Client: The target is a head-tail connector protein from an uncultured Alistipes species, possibly just one domain of it: MMETPTPAFVTLTQLKRQCNVDYDDDDETLLAMGAAAEDTVIRMTNRPVAELVEAGDGRLPASLAQAVLILAGGFYAKREPDATLADVEWLIRPWQAI

My starting antibody Fv is: VH: EVQLVESGGGLVQPGKSLKLSCEASGFISKYSQEHWVRQAPGRGLESVAYIIGDAELIKYADAVKGRFTVSRDNAKNLLFLQMNILKSEDTAMYYCARPRGEVFYWGQGTMVTVSS VL: DIQMTQSPSSLPASLGDRVTINCQASQDIDGELNWYQQKPGKAPKLLIYYADLLADGVPSRFSGSGSGRDSSFTISSLESEDIGSYYCQQGYQVYMTFGPGTKLEIK

Here is the predicted structure of the unmutated complex.
Amino acid sequence: MMETPTPAFVTLTQLKRQCNVDYDDDDETLLAMGAAAEDTVIRMTNRPVAELVEAGDGRLPASLAQAVLILAGGFYAKREPDATLADVEWLIRPWQAI
Amino acid sequence: EVQLVESGGGLVQPGKSLKLSCEASGFISKYSQEHWVRQAPGRGLESVAYIIGDAELIKYADAVKGRFTVSRDNAKNLLFLQMNILKSEDTAMYYCARPRGEVFYWGQGTMVTVSS
Amino acid sequence: DIQMTQSPSSLPASLGDRVTINCQASQDIDGELNWYQQKPGKAPKLLIYYADLLADGVPSRFSGSGSGRDSSFTISSLESEDIGSYYCQQGYQVYMTFGPGTKLEIK
């Protein structure tokens, strides 16, 4: 089984509360979606993570943490076996060469 | 499941240097946190330092600023603690720790003894 | 840095007792408070996270509560295997800090 990525700042508990999940079966999925959401949000700021943590007084600023949770919640709500490229295009675009 | 293994501890004289290593298993996120925590014999737990990502952010305890340096080798998934100008009060078990969600995983620790 | 205090520093107790350990942070930590048990020569073991959530495999006699700056940890009926040191730790900031510890001993 492939090791799943985890978010650096948001917690599993926060992800479960955001997604209204009270069981453990989706823990690895939630962590992976949280990690993807975190990377997306931090990259969208176009600022070094050091500046963000300094501004957040030793943590990710609250508005950015909330954005991560909302975005991960959207990923979780849309998880389907037949996801299309359109569903993930916006995740890929920041990594695409111009 | 994160596994952490510290190494490099030993007996050293005051004023000397020592480099600790922590080998981690498993996948980590781009902005992973890695922590050094120490515990003097019979005393409580004390954070020494943390690093996020490829040294994008590093913070040290006041007691070790200017003497200790944290670094990483990402290719080998290694975390290092370079300890210079060691003092007797640096004698402690040194742990590395890494979060997965809100749960921190700890290594077994490596003992550093600073004594004449 | 967030300063953590913890009381009592030493807690002699009898088997079957209800024991409580208190922890206070120097600022509001939004419930991001953990409790660890540590046996001599071992790494800390997580018991309670997010102030009141029980870690996997931890017996239900352990519980926690807390709000704002104040948190408490309770063992409802002390067992011999519960002897050791207990630490609170704030996870609010990336730079974690710990309470000074409580040594729980059989009276």

Where does it sit?

Consultant: It is modelled against the target's N-terminal loop, helical residues including T13, E28, D39 and V53, and the D57 to R59 loop. Numbering is sequential along each chain, not by an antibody scheme. Antibody residues are marked heavy or light; the rest are the target's. Every structure and binding outcome here is computed, not measured.

Client: Light Y92 in CDR-L3 lies against R59 and hydrogen-bonds to it through its own backbone. Assume light Y92W is introduced. Is binding predicted to drop?

Consultant: No, it is predicted to stay level. Tryptophan keeps both interactions, so either aromatic ring seems to serve. The start remains the working design.

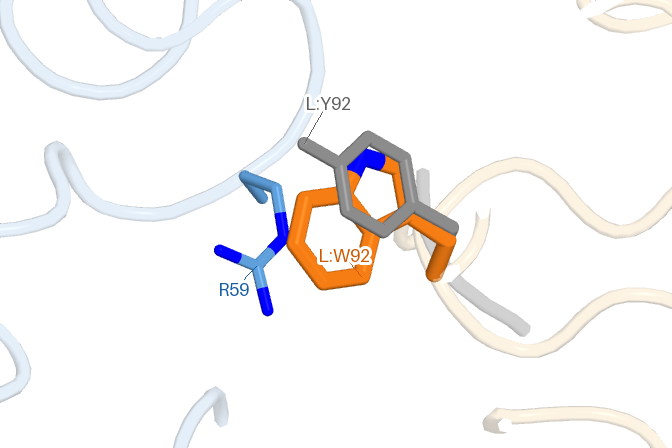
Light Y92W beside target R59, with the old side chain gray, the new one orange and the target blue. In every panel, a dashed line is a polar contact in that particular model; some don't hold up in repeat predictions, and the text doesn't count them.

Client: Heavy I28 in CDR-H1 has no steady contact. How would heavy I28T change the interaction?

Consultant: It is predicted to strengthen it, and this becomes the working design. Threonine settles against E3 and P5, perhaps because a small polar residue suits that loop. However, heavy F27 loses P5 and heavy K30 loses its salt bridge to D39, so the cause is uncertain.

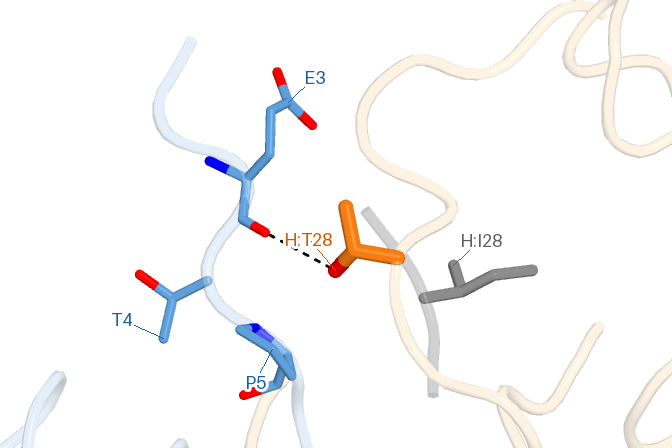
Heavy I28T with target E3, T4 and P5.

Client: Heavy E102 in CDR-H3 touches T11 and hydrogen-bonds to L12 and T13. Light V94 in CDR-L3 rests on F9 and pairs backbones with G58. Where does heavy E102H/light V94H land relative to the working design?

Consultant: Far below it in the predictions. The pose shifts: heavy H102 still bonds to T13 but loses the backbone bonds, light H94 moves to P7, A8 and T11, and light E32 loses its salt bridge to R59. Either histidine could be responsible.

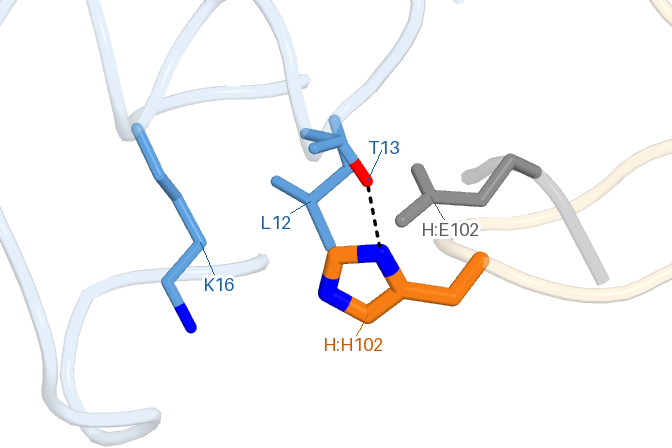
Heavy E102H in overlay, with target L12, T13 and K16.

Client: Heavy R100 in CDR-H3 forms a salt bridge with E28, bonds to the T4 backbone and lies against T6 and L31. Is binding lost with heavy R100A?

Consultant: Yes, predicted binding declines sharply. Alanine only grazes T6. Arginine's reach and positive charge probably tie the N-terminal loop and E28 to the antibody together, which a methyl group cannot do.

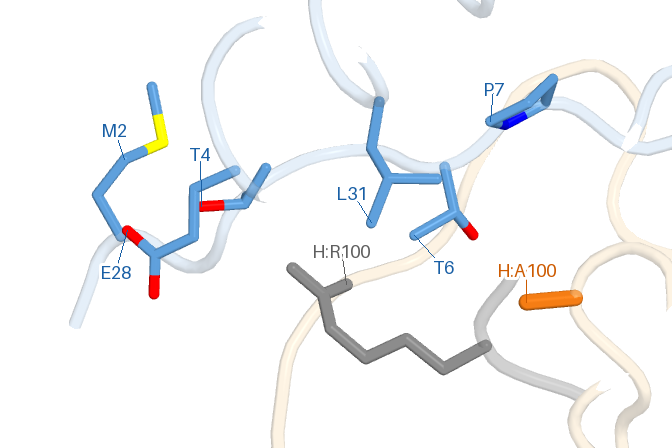
Heavy R100A with target T4, T6, E28 and L31.

Client: Heavy I52 in CDR-H2 sits against F9, and framework residue light Y49 brushes T13. Would heavy I52P/light Y49F tighten or loosen the grip?

Consultant: Loosen it greatly, by prediction. No reliable binding arrangement emerges, so there are no new contacts to read. Proline might distort CDR-H2, but this round cannot separate the two replacements.

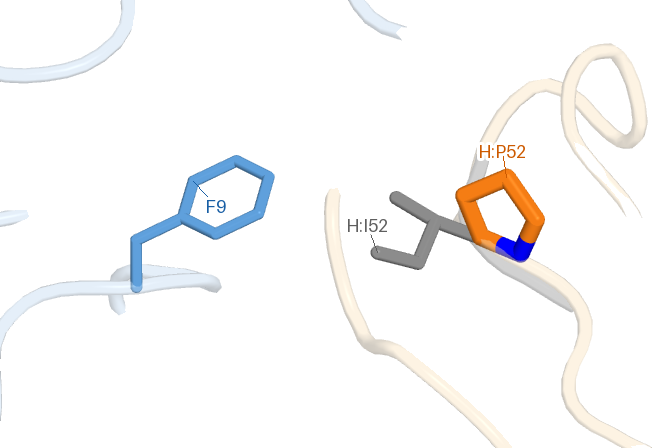
Heavy I52P overlaid on the working design's pose, with target F9.

Client: Heavy L57 in CDR-H2 covers A50 and V53, while light L53 in CDR-L2 skims T13. Assume heavy L57F/light L53F is introduced. Is binding predicted to drop?

Consultant: Yes, it is predicted to drop. Light F53 gains closer contact with T13, but heavy F57 keeps only A50, and heavy R100 leaves L31. A flat ring may fit that helix less well than leucine, though either replacement could be the cause.

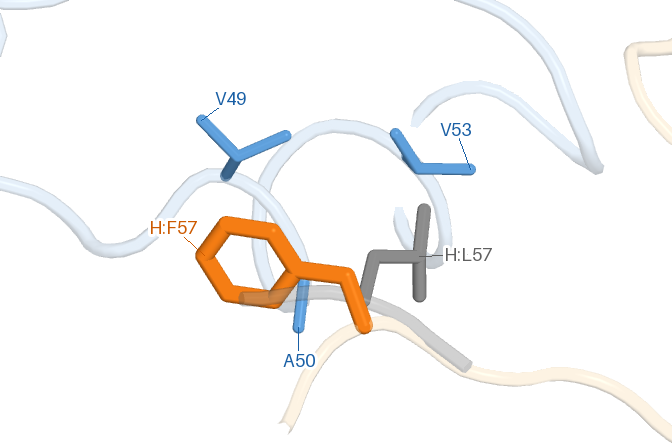
Heavy L57F with target V49, A50 and V53.

Client: Heavy E102 touches T11 and bonds to the L12 and T13 backbone and the T13 side chain. How would heavy E102D change the interaction?

Consultant: It is predicted to strengthen it, so the working design takes it on. Aspartate nestles against L12 and T13, keeping both bonds to T13. Backbone NH groups at the start of a helix welcome a carboxylate, and the shorter side chain may hold one there with less flexibility to give up.

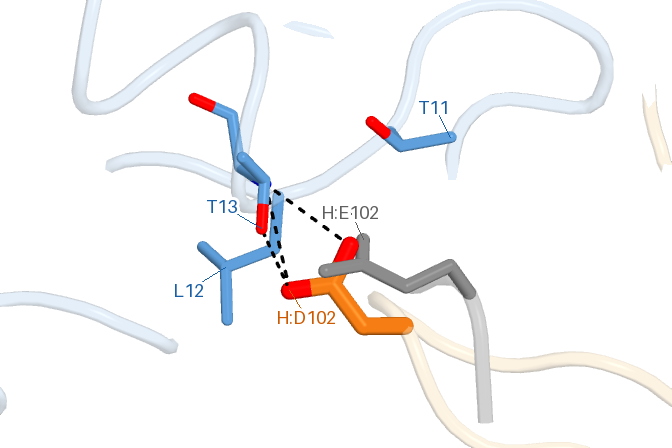
Heavy E102D with target T11, L12 and T13.

Client: Light V94 has its F9 contact and its backbone bond to G58. Where does light V94L land?

Consultant: On par with the working design, as modelled, and it is not kept. Leucine retains both and reaches V53, but heavy I52 loses F9. One hydrophobic contact may simply offset the other.

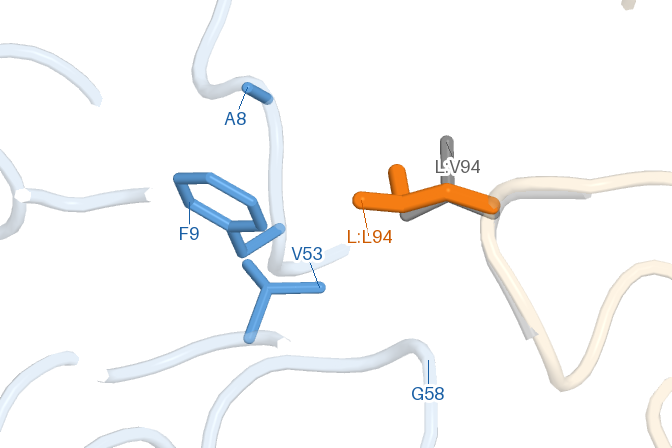
Light V94L with target A8, F9, V53 and G58.

Client: Heavy Q33 in CDR-H1 hydrogen-bonds to the A8 backbone. Is binding lost with heavy Q33L?

Consultant: Yes, computed binding declines. Leucine hardly meets A8 and has no amide, which probably leaves that backbone group without a partner.

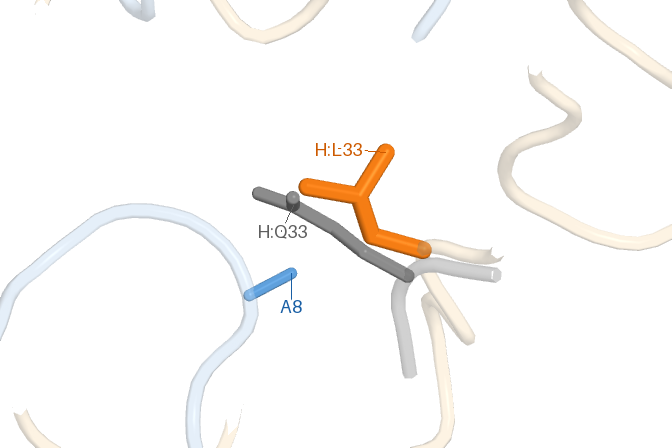
Heavy Q33L with target A8.

Client: Heavy F104 in CDR-H3 has no steady contact, and light Q27 in CDR-L1 just brushes D57. Would heavy F104Y/light Q27K tighten or loosen the grip?

Consultant: Tighten it, the predictions say, and both join the working design. Light K27 forms a salt bridge with D57, while heavy Y104 stays off the target. The charge pair is a plausible reason, but neither replacement is tested alone.

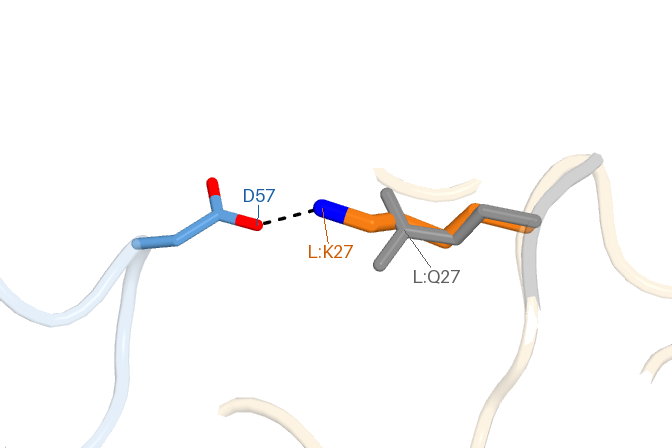
Light Q27K with target D57.

Client: Light Q93 in CDR-L3 bonds to the D57 backbone and lies against G58. Assume light Q93G is introduced. Is binding predicted to drop?

Consultant: Yes, a drop is predicted. Glycine loses the bond and only skims G58 and R59. Its flexibility may also unsettle the CDR.

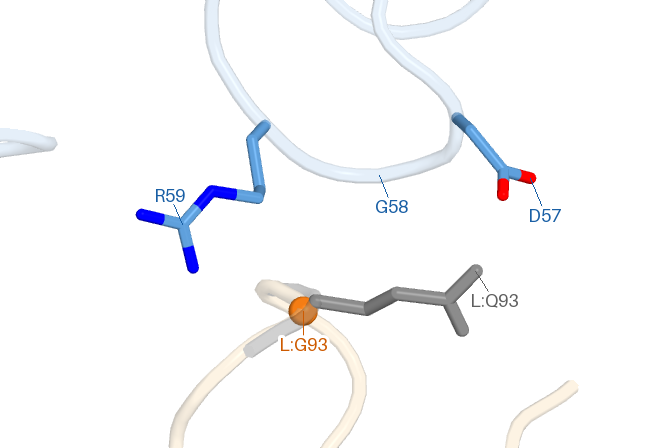
Light Q93G with target D57, G58 and R59.

Client: Heavy A55 in CDR-H2 makes no lasting contact. How would heavy A55S change the interaction?

Consultant: It likely wouldn't change the predicted binding, so alanine stays. Serine grazes V49, whose hydrocarbon side chain offers a hydroxyl nothing to bond with.

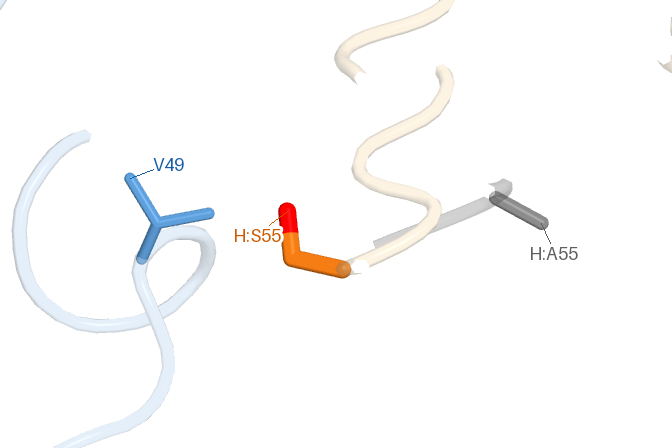
Heavy A55S in overlay, with target V49.

Client: Light L53 is in faint contact with T13 and R17. Where does light L53H land?

Consultant: On par in the predictions, and the working design stands. Histidine touches the same pair just as faintly, which suggests this position is peripheral.

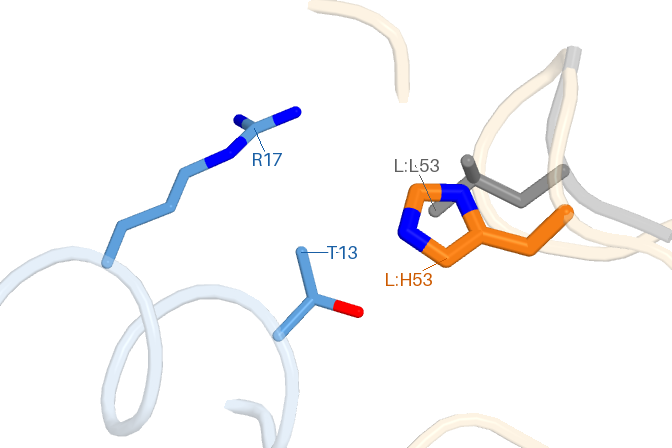
Light L53H with target T13 and R17.

Client: Heavy S29 in CDR-H1 rests on T6 and bonds to its backbone. Is binding lost with heavy S29G?

Consultant: No, it is predicted to be preserved, though serine stays. Glycine gives up the bond and most of the contact, so these apparently contribute little.

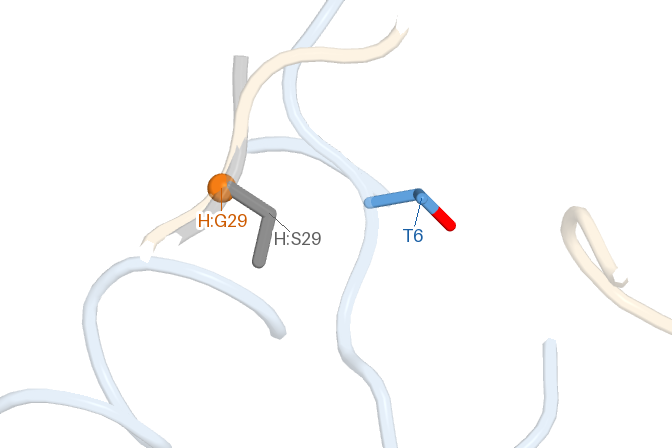
Heavy S29G with target T6.

Client: Heavy T28 now touches E3. Would the reversal, heavy T28I, tighten or loosen the grip?

Consultant: Likely neither, as computed, and threonine remains. Isoleucine has no steady contact, but heavy F27 regains P5 and heavy R100 regains the T4 backbone. These may compensate, so threonine's earlier advantage seems to depend on context.

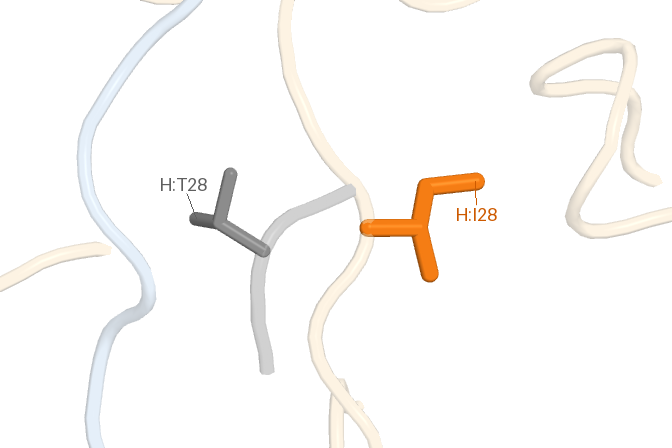
Heavy T28I in overlay, with no target residue close enough to draw.

Client: Heavy S32 in CDR-H1 grazes A8. Assume heavy S32F is introduced. Is binding predicted to drop?

Consultant: No, it is predicted to hold level, and we keep serine. Even the large ring only grazes A8, so the added bulk probably points away from the target.

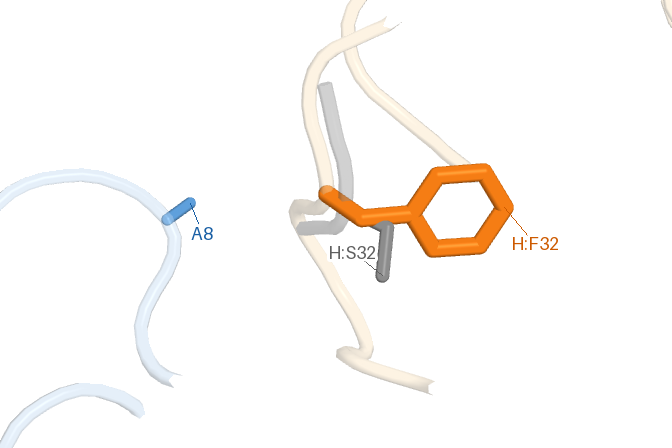
Heavy S32F with target A8.

Client: Heavy Y31 in CDR-H1 lies across D39 and I42. How would heavy Y31Q change the interaction?

Consultant: Predicted binding likely wouldn't change, so tyrosine stays. Glutamine only brushes A8, E38, D39 and I42, and heavy S29 loses its bond to T6. The contacts don't explain why this costs so little.

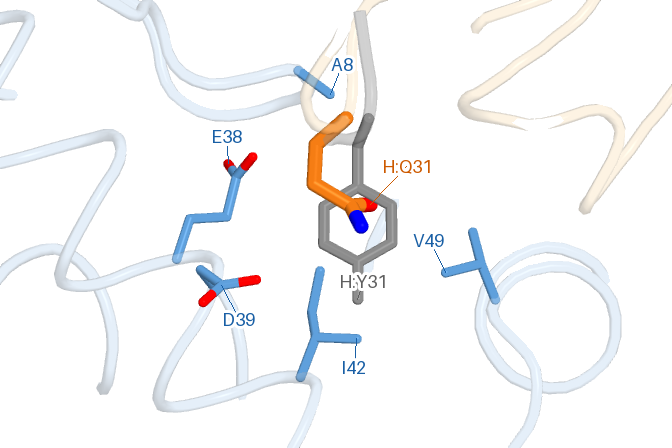
Heavy Y31Q with target A8, E38, D39, I42 and V49.

Client: Which design is best overall?

Consultant: The one carrying heavy I28T/E102D/F104Y and light Q27K. It is predicted to bind far better than the start, with moderate confidence in the modelled interface: VH: EVQLVESGGGLVQPGKSLKLSCEASGFTSKYSQEHWVRQAPGRGLESVAYIIGDAELIKYADAVKGRFTVSRDNAKNLLFLQMNILKSEDTAMYYCARPRGDVYYWGQGTMVTVSS VL: DIQMTQSPSSLPASLGDRVTINCQASKDIDGELNWYQQKPGKAPKLLIYYADLLADGVPSRFSGSGSGRDSSFTISSLESEDIGSYYCQQGYQVYMTFGPGTKLEIK

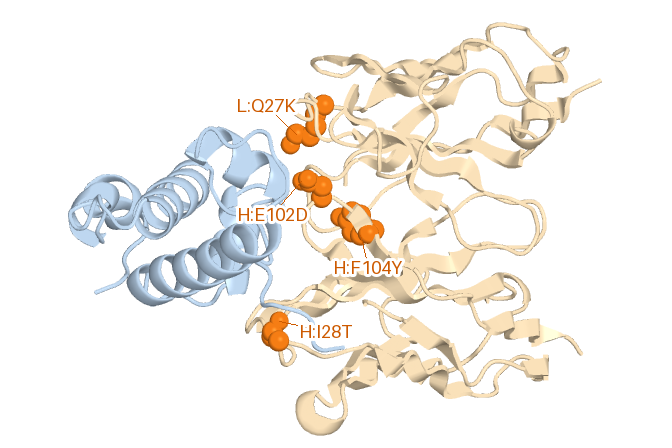
The whole final complex, with the target pale blue, the antibody pale orange and side chains that differ from the start as orange spheres.

Client: So what does this target want from a binder?

Consultant: The predictions favor well-placed charges and side chains that hydrogen-bond to its backbone. That means a long positive residue at heavy 100 for E28, a short acid at heavy 102 for L12 and T13, and glutamines at heavy 33 and light 93 for A8 and D57. Lysine at light 27 opposite D57 is favored too, though only seen alongside heavy F104Y, and light E32 pairs with R59 in the best design.

Around these, they favor aliphatic residues at heavy 52, heavy 57 and light 94 for F9, A50 and V53, and an aromatic ring at light 92 for R59. Heavy 28, 29, 31, 32 and 55 and light 53 appear more forgiving. The predictions argue against stripping the polar side chains from heavy 100, heavy 33 or light 93, and against the pairs heavy E102H/light V94H, heavy I52P/light Y49F and heavy L57F/light L53F, where the individual effects remain unresolved.